# Reshaping a minibinder for glutaredoxin

The target is glutaredoxin from Pseudomonadota.

Target sequence: MDKVEVYTKPWCGFCSMVKRLLNSKNINFTEIDIGRNPELKQIMIERSNRHTFPQVFFNGKHIGDCMELYDLDRKGLFDKLFKE

Starting minibinder: GPPSFRALLELFVAAQEEARRAAERARSPEEAERAMRRIFDRYARGLSPRQRELLYQALKHRFLGDEEGSKRYLRQLRAEQ

Computed backbone of the complex, before any changes:
Amino acid sequence: MDKVEVYTKPWCGFCSMVKRLLNSKNINFTEIDIGRNPELKQIMIERSNRHTFPQVFFNGKHIGDCMELYDLDRKGLFDKLFKE
Amino acid sequence: GPPSFRALLELFVAAQEEARRAAERARSPEEAERAMRRIFDRYARGLSPRQRELLYQALKHRFLGDEEGSKRYLRQLRAEQ
């Protein structure tokens, strides 16, 4: 079964937006809320080479942040991220 | 007189909360950023261009979940007061 992971943190406006996008596409996902856990933040950084939130992964592959995913959706390319 | 750093922090907190609520209603990241800019501009009337730049960057980084980046801009604002 395909796995979507979303790294989030509290008080993050774009985190809410990316979850809304995934929900609108009926994509189930696991939310990884780092809270105040520096180890989880470091894992996200190592997996994405990014320091901002949210960051989204599909089957272990980093597929983008909120802006990038909304841009792909606007271009009609979002569904291609999930067709391996 | 010019606003104290504490007054600027109170402004920041208020603008942040309003922007967060607007982002929950936004249909796109671009709409959320436009709303954040409009909200900030209302709160920042009367601030210098430099104060507005630093506070807006702090707000934007908070919105992106980059808490440390946001704090760096706030520390710089304090240092320049």

All structures and binding changes described here are computed predictions, not measurements.

## Round 1: L64R

What effect does L64R have on the binder's predicted affinity for the target?

Result: Predicted affinity increases. The starting design, with Leu64 in its third helix, has no reliably modelled placement on the target. The variant does, and its Arg64 rests against the target's Phe14. Arginine may suit this spot because it can lay a long chain along an aromatic ring while keeping its charged tip in water. L64R becomes the current lead.

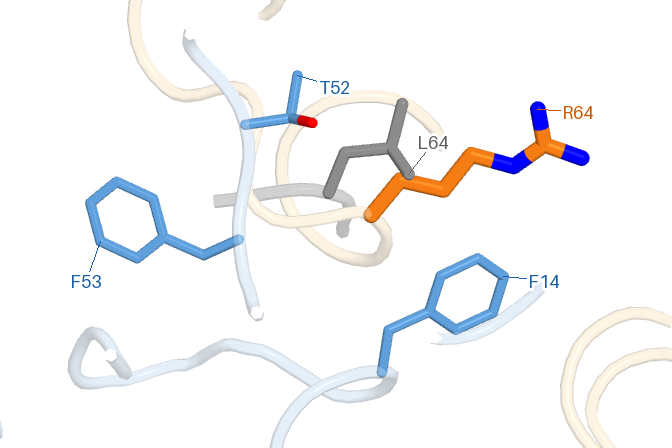
L64R beside the target's Phe14, Thr52 and Phe53, with the old side chain in gray, the new one in orange and target residues in blue. Only one of the repeated predictions is pictured each time, with dashes for its possible hydrogen bonds; the text counts only contacts that most of the models share.

## Round 2: P29Q

Would one expect P29Q to bind less well than the current lead?

Result: Yes, the model predicts much weaker binding. Pro29, in the binder's second helix, sits against the target's Phe14, Met67 and Tyr70. With glutamine there, the predicted arrangement becomes uncertain. A polar amide is probably a poor partner for this largely hydrophobic patch, so Pro29 stays.

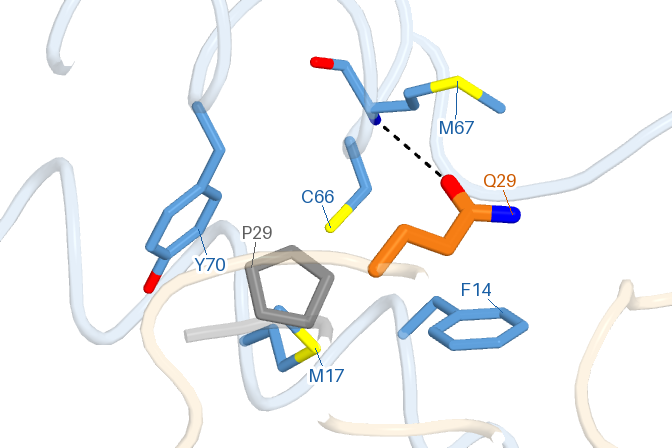
P29Q with the target's Phe14, Met17, Cys66, Met67 and Tyr70.

## Round 3: F63Y

How does modelled binding shift, if at all, with F63Y?

Result: Predicted binding hardly shifts. Phe63, in the binder's third helix, touches the target's Gly13 and Phe14 and forms backbone-to-backbone hydrogen bonds with both. Tyrosine keeps those bonds and the Gly13 packing, though it loses the packing against Phe14. The added hydroxyl seems tolerable but brings no advantage, and the lead is unchanged.

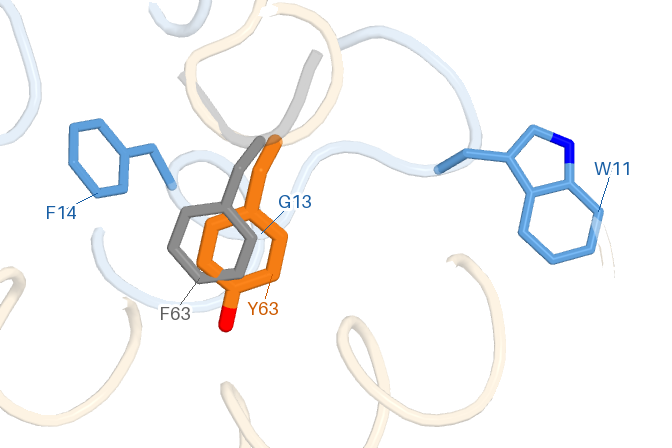
F63Y near the target's Trp11, Gly13 and Phe14.

## Round 4: G65I

What does G65I do to computed affinity?

Result: Predicted affinity drops sharply. Gly65 lies in a binder loop, where its backbone hydrogen-bonds to the backbone of the target's Phe53. The isoleucine variant cannot be placed with confidence. Such a close approach may leave no room for a side chain, or the loop may need glycine's flexibility. Gly65 is kept.

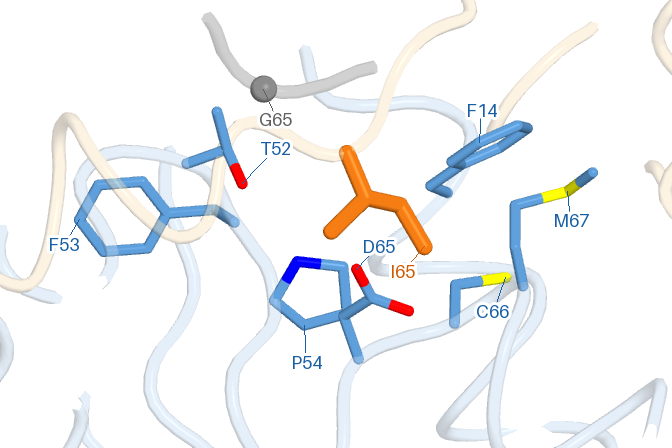
G65I laid onto the earlier design's pose, among target residues including Phe14, Thr52, Phe53 and Pro54.

## Round 5: E67R

Is E67R predicted to bind less well than the current lead?

Result: Yes, predicted binding is weaker. Glu67, in the binder's fourth helix, leans on the target's Lys9 and forms a salt bridge with it. Arginine reverses the charge, and the complex no longer has a dependable predicted geometry. Trading attraction for repulsion is the likely cause, and the substitution is dropped.

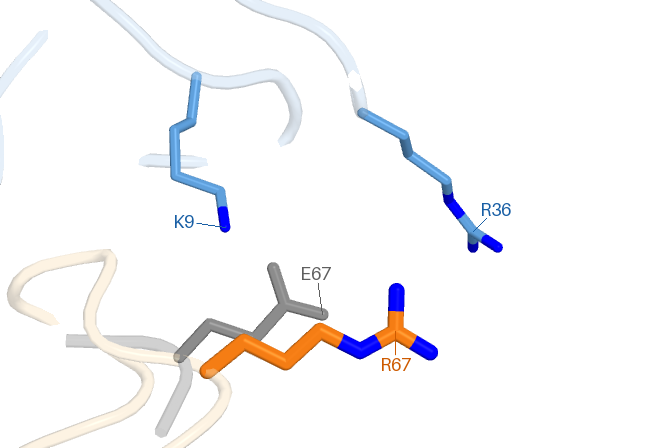
E67R with the target's Lys9 and Arg36.

## Round 6: E67D

Does E67D move predicted binding in either direction?

Result: Modelled binding stays about the same. Aspartate is shorter than glutamate but preserves both the packing and the salt bridge with the target's Lys9. The binder's Arg62 also ends up near that lysine, a like-charge pairing with no evident net cost. Together with round 5, this suggests that negative charge matters more than length at position 67. The lead retains Glu67.

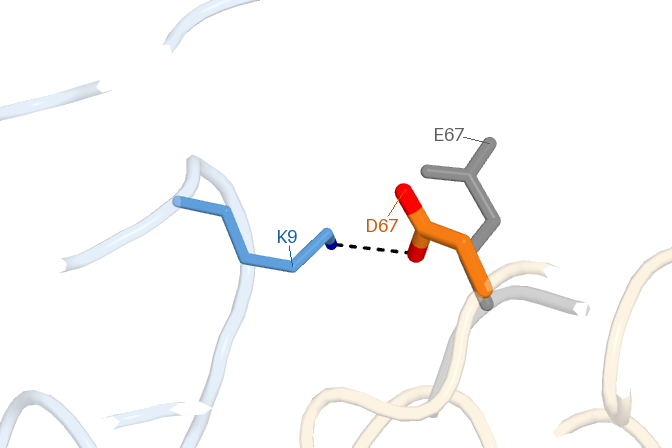
E67D facing the target's Lys9.

## Round 7: R27W

How does R27W affect modelled affinity?

Result: There is no discernible effect on predicted affinity. Arg27, in a binder loop, only grazes the target's Met17 and Tyr70. Tryptophan brushes those two and the target's Arg20, but its large ring apparently finds nowhere to settle. It is not carried forward.

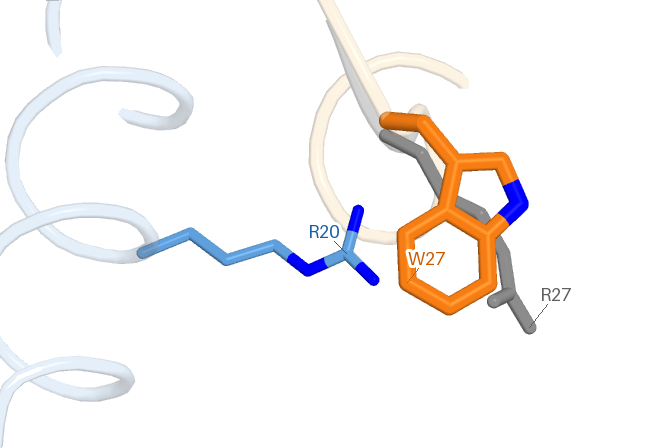
R27W near the target's Arg20.

## Round 8: R64I

Is R64I expected to bind less well than the current lead?

Result: Yes, it is predicted to bind less well. Removing the arginine that lies against the target's Phe14 leaves the binder without a convincing placement. Leucine and isoleucine have now both fared worse here, so hydrophobicity alone seems insufficient. Arginine's reach or its charged group may be what counts, and it stays.

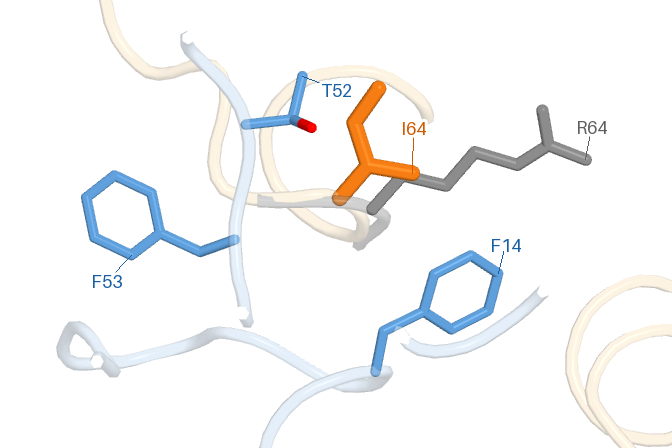
R64I beside the target's Phe14, Thr52 and Phe53.

## Round 9: R25Q

Which way, if any, does computed binding go with R25Q?

Result: The prediction holds roughly level. Arg25, in the binder's first helix, makes only glancing contact with the target's Arg20, as does glutamine. The two arginines may interact too little for removing a charge to matter. The lead is unchanged.

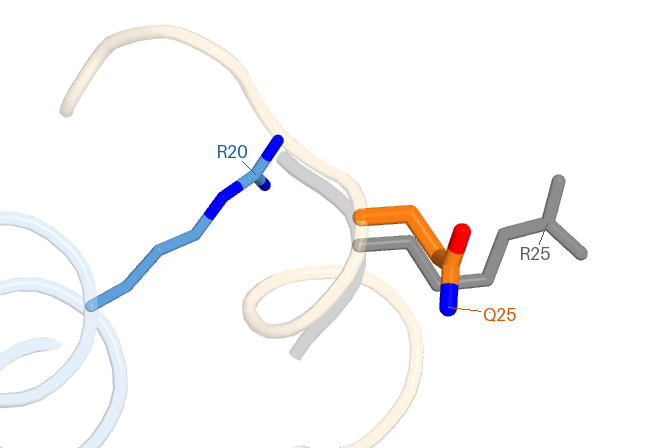
R25Q near the target's Arg20.

## Round 10: Q16M

What is the predicted effect of Q16M on affinity?

Result: Predicted affinity increases. Position 16, in the binder's first helix, lies against the target's Trp11 both before and after the substitution. Methionine offers a flexible, nonpolar chain that plausibly fits the indole ring better than glutamine's amide does. Nearby, the binder's Val13 gains contact with Trp11 while the binder's Arg20 loses it. The current lead is now L64R/Q16M.

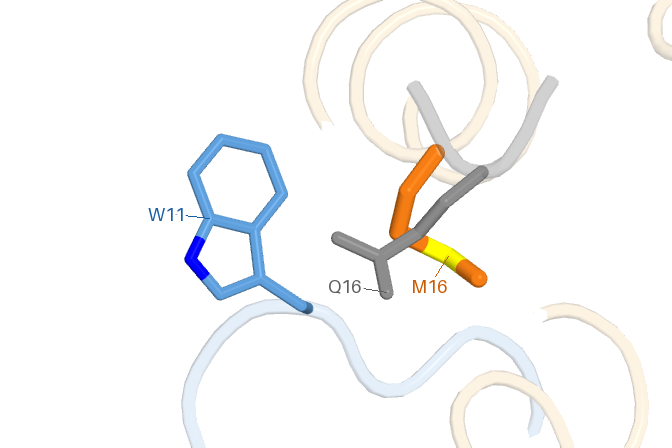
Q16M against the target's Trp11.

## Round 11: R25Y

Would R25Y be predicted to bind less well than the current lead?

Result: No, comparable binding is predicted. Like arginine, tyrosine merely skims the target's Arg20. Elsewhere, the binder's own Arg20 returns to the target's Trp11 without apparent benefit. Charged, polar and aromatic residues have all performed alike at position 25, which suggests it contributes little. Arg25 remains.

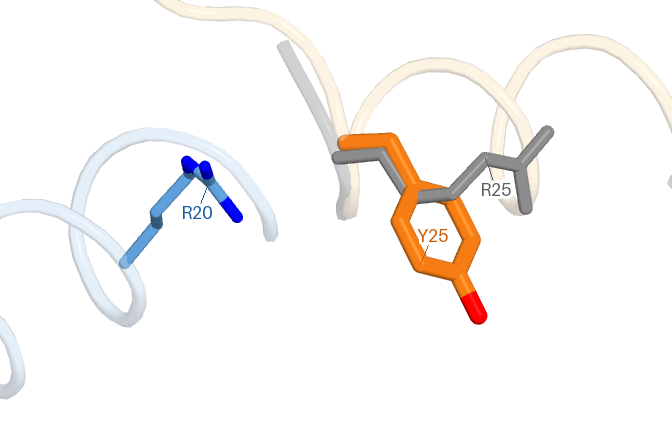
R25Y near the target's Arg20.

## Round 12: G65V

Does modelled binding shift with G65V?

Result: Predicted binding shifts far downward. The lead's backbone hydrogen bond from Gly65 to the target's Phe53 gives way to an uncertain pose. Valine is smaller than isoleucine, but both branch right next to the backbone, which could crowd the target or restrict the loop. Glycine stays.

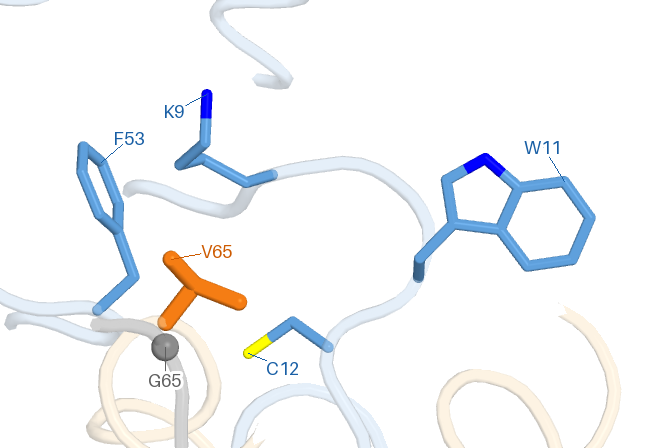
G65V laid onto the earlier design's pose, with the target's Lys9, Trp11, Cys12 and Phe53.

## Round 13: M16E

How does computed affinity respond to M16E?

Result: Predicted affinity decreases greatly. Glutamate replaces the methionine resting on the target's Trp11, and no trustworthy binding arrangement emerges. Nonpolar methionine, polar glutamine and charged glutamate fall in that order, which fits a growing cost of shielding each from water against the ring. Met16 is retained.

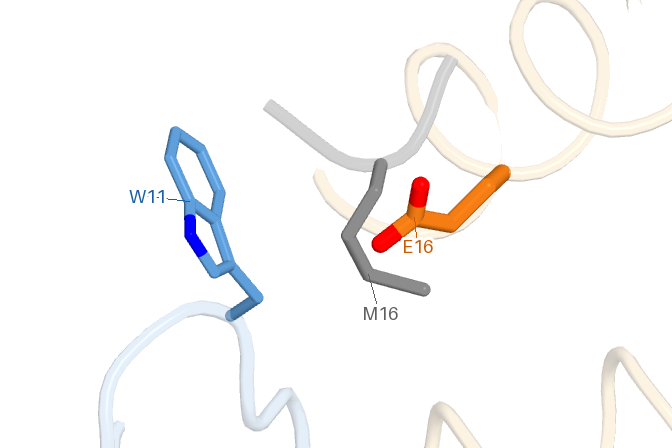
M16E beside the target's Trp11.

## Round 14: R27E

Should R27E be expected to bind less well than the current lead?

Result: No, similar binding is expected. Arginine and glutamate both lie at the fringe of the target's Met17, Arg20 and Tyr70. An acid could in principle pair with that Arg20, but no salt bridge appears in the model. Position 27 seems too peripheral for its charge to count, and the lead stands.

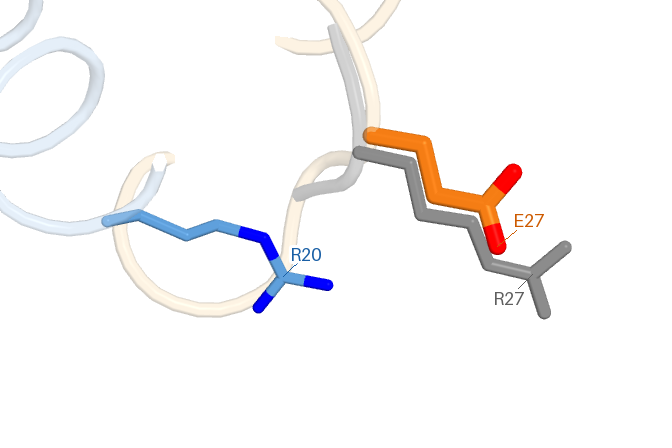
R27E near the target's Arg20.

## Round 15: F63D

What shift in predicted binding, if any, comes with F63D?

Result: Modelled binding falls steeply. Phe63 supplies packing and backbone hydrogen bonds at the target's Gly13 and Phe14, whereas the aspartate variant has no well-defined placement. Since tyrosine is tolerated, the loss probably comes from removing the ring, introducing a charge, or both. Phe63 stays.

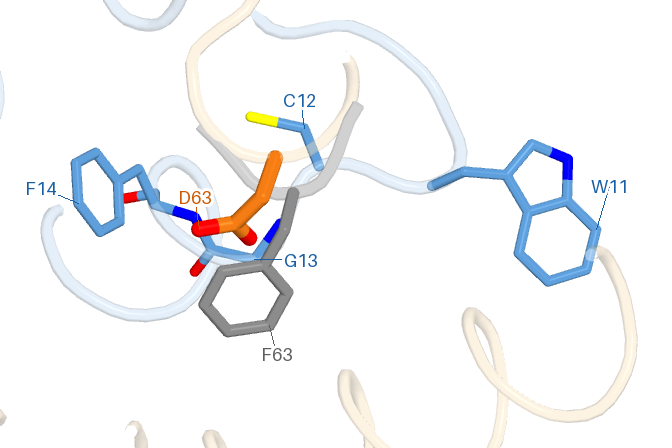
F63D laid onto the earlier design's pose, with the target's Trp11, Cys12, Gly13 and Phe14.

## Round 16: P29I

What effect does P29I have on modelled affinity?

Result: Predicted affinity increases greatly. Isoleucine keeps proline's contacts with the target's Phe14 and Tyr70 but gives up the one with Met67. Elsewhere, the binder's Arg62 gains a hydrogen bond to the backbone of the target's Pro10, and the binder's Glu33 leaves Phe14. Like charges also draw close, with the binder's Arg27 near the target's Arg20 and Arg62 near the target's Lys9.

These mixed changes do not fully explain so large a gain. Given glutamine's showing in round 2, a reasonable inference is that the site prefers a nonpolar residue and that isoleucine fits the two rings better than proline. P29I joins the lead.

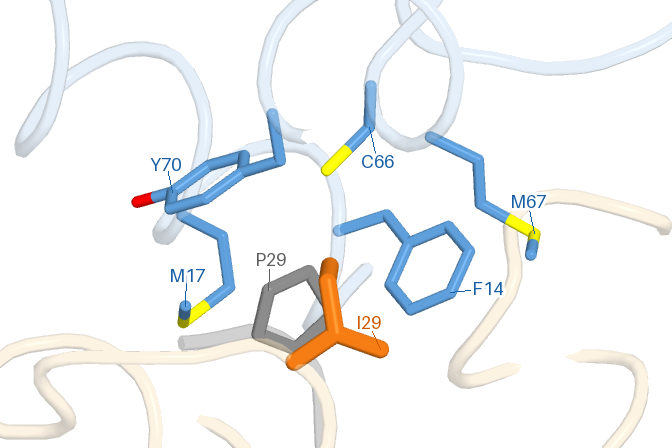
P29I with the target's Phe14, Met17, Cys66, Met67 and Tyr70.

## The resulting design

The best design overall is Q16M/P29I/L64R. It has a confidently modelled interface and is predicted to bind far better than the starting minibinder.

Final sequence: GPPSFRALLELFVAAMEEARRAAERARSIEEAERAMRRIFDRYARGLSPRQRELLYQALKHRFRGDEEGSKRYLRQLRAEQ

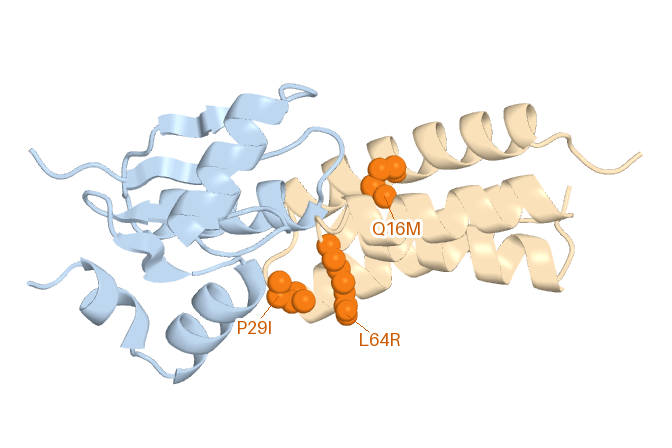
The whole final complex, with the target in pale blue, the binder in pale orange and side chains that differ from the start as orange spheres.

## What this target wants from a binder

The predictions favor covering the target's aromatic residues. That means a nonpolar side chain such as methionine at binder position 16 against Trp11, isoleucine at 29 against Phe14 and Tyr70, and arginine at 64 against Phe14.

They also favor an aromatic residue at binder position 63 and glycine at 65, where the backbone bonds to the target's Gly13, Phe14 and Phe53. Position 67 does best with either acidic residue opposite the target's Lys9. Untested contacts add to the modelled interface, including a salt bridge from the binder's Glu68 to the target's Lys41 and backbone hydrogen bonds from the binder's Glu24 and Ala26 to the target's Arg20.

Binder positions 25 and 27 tolerate every substitution tried. The choices the predictions argue against are an acid at 16 or 63, glutamine at 29, leucine or isoleucine at 64, branched side chains at 65 and a positive charge at 67.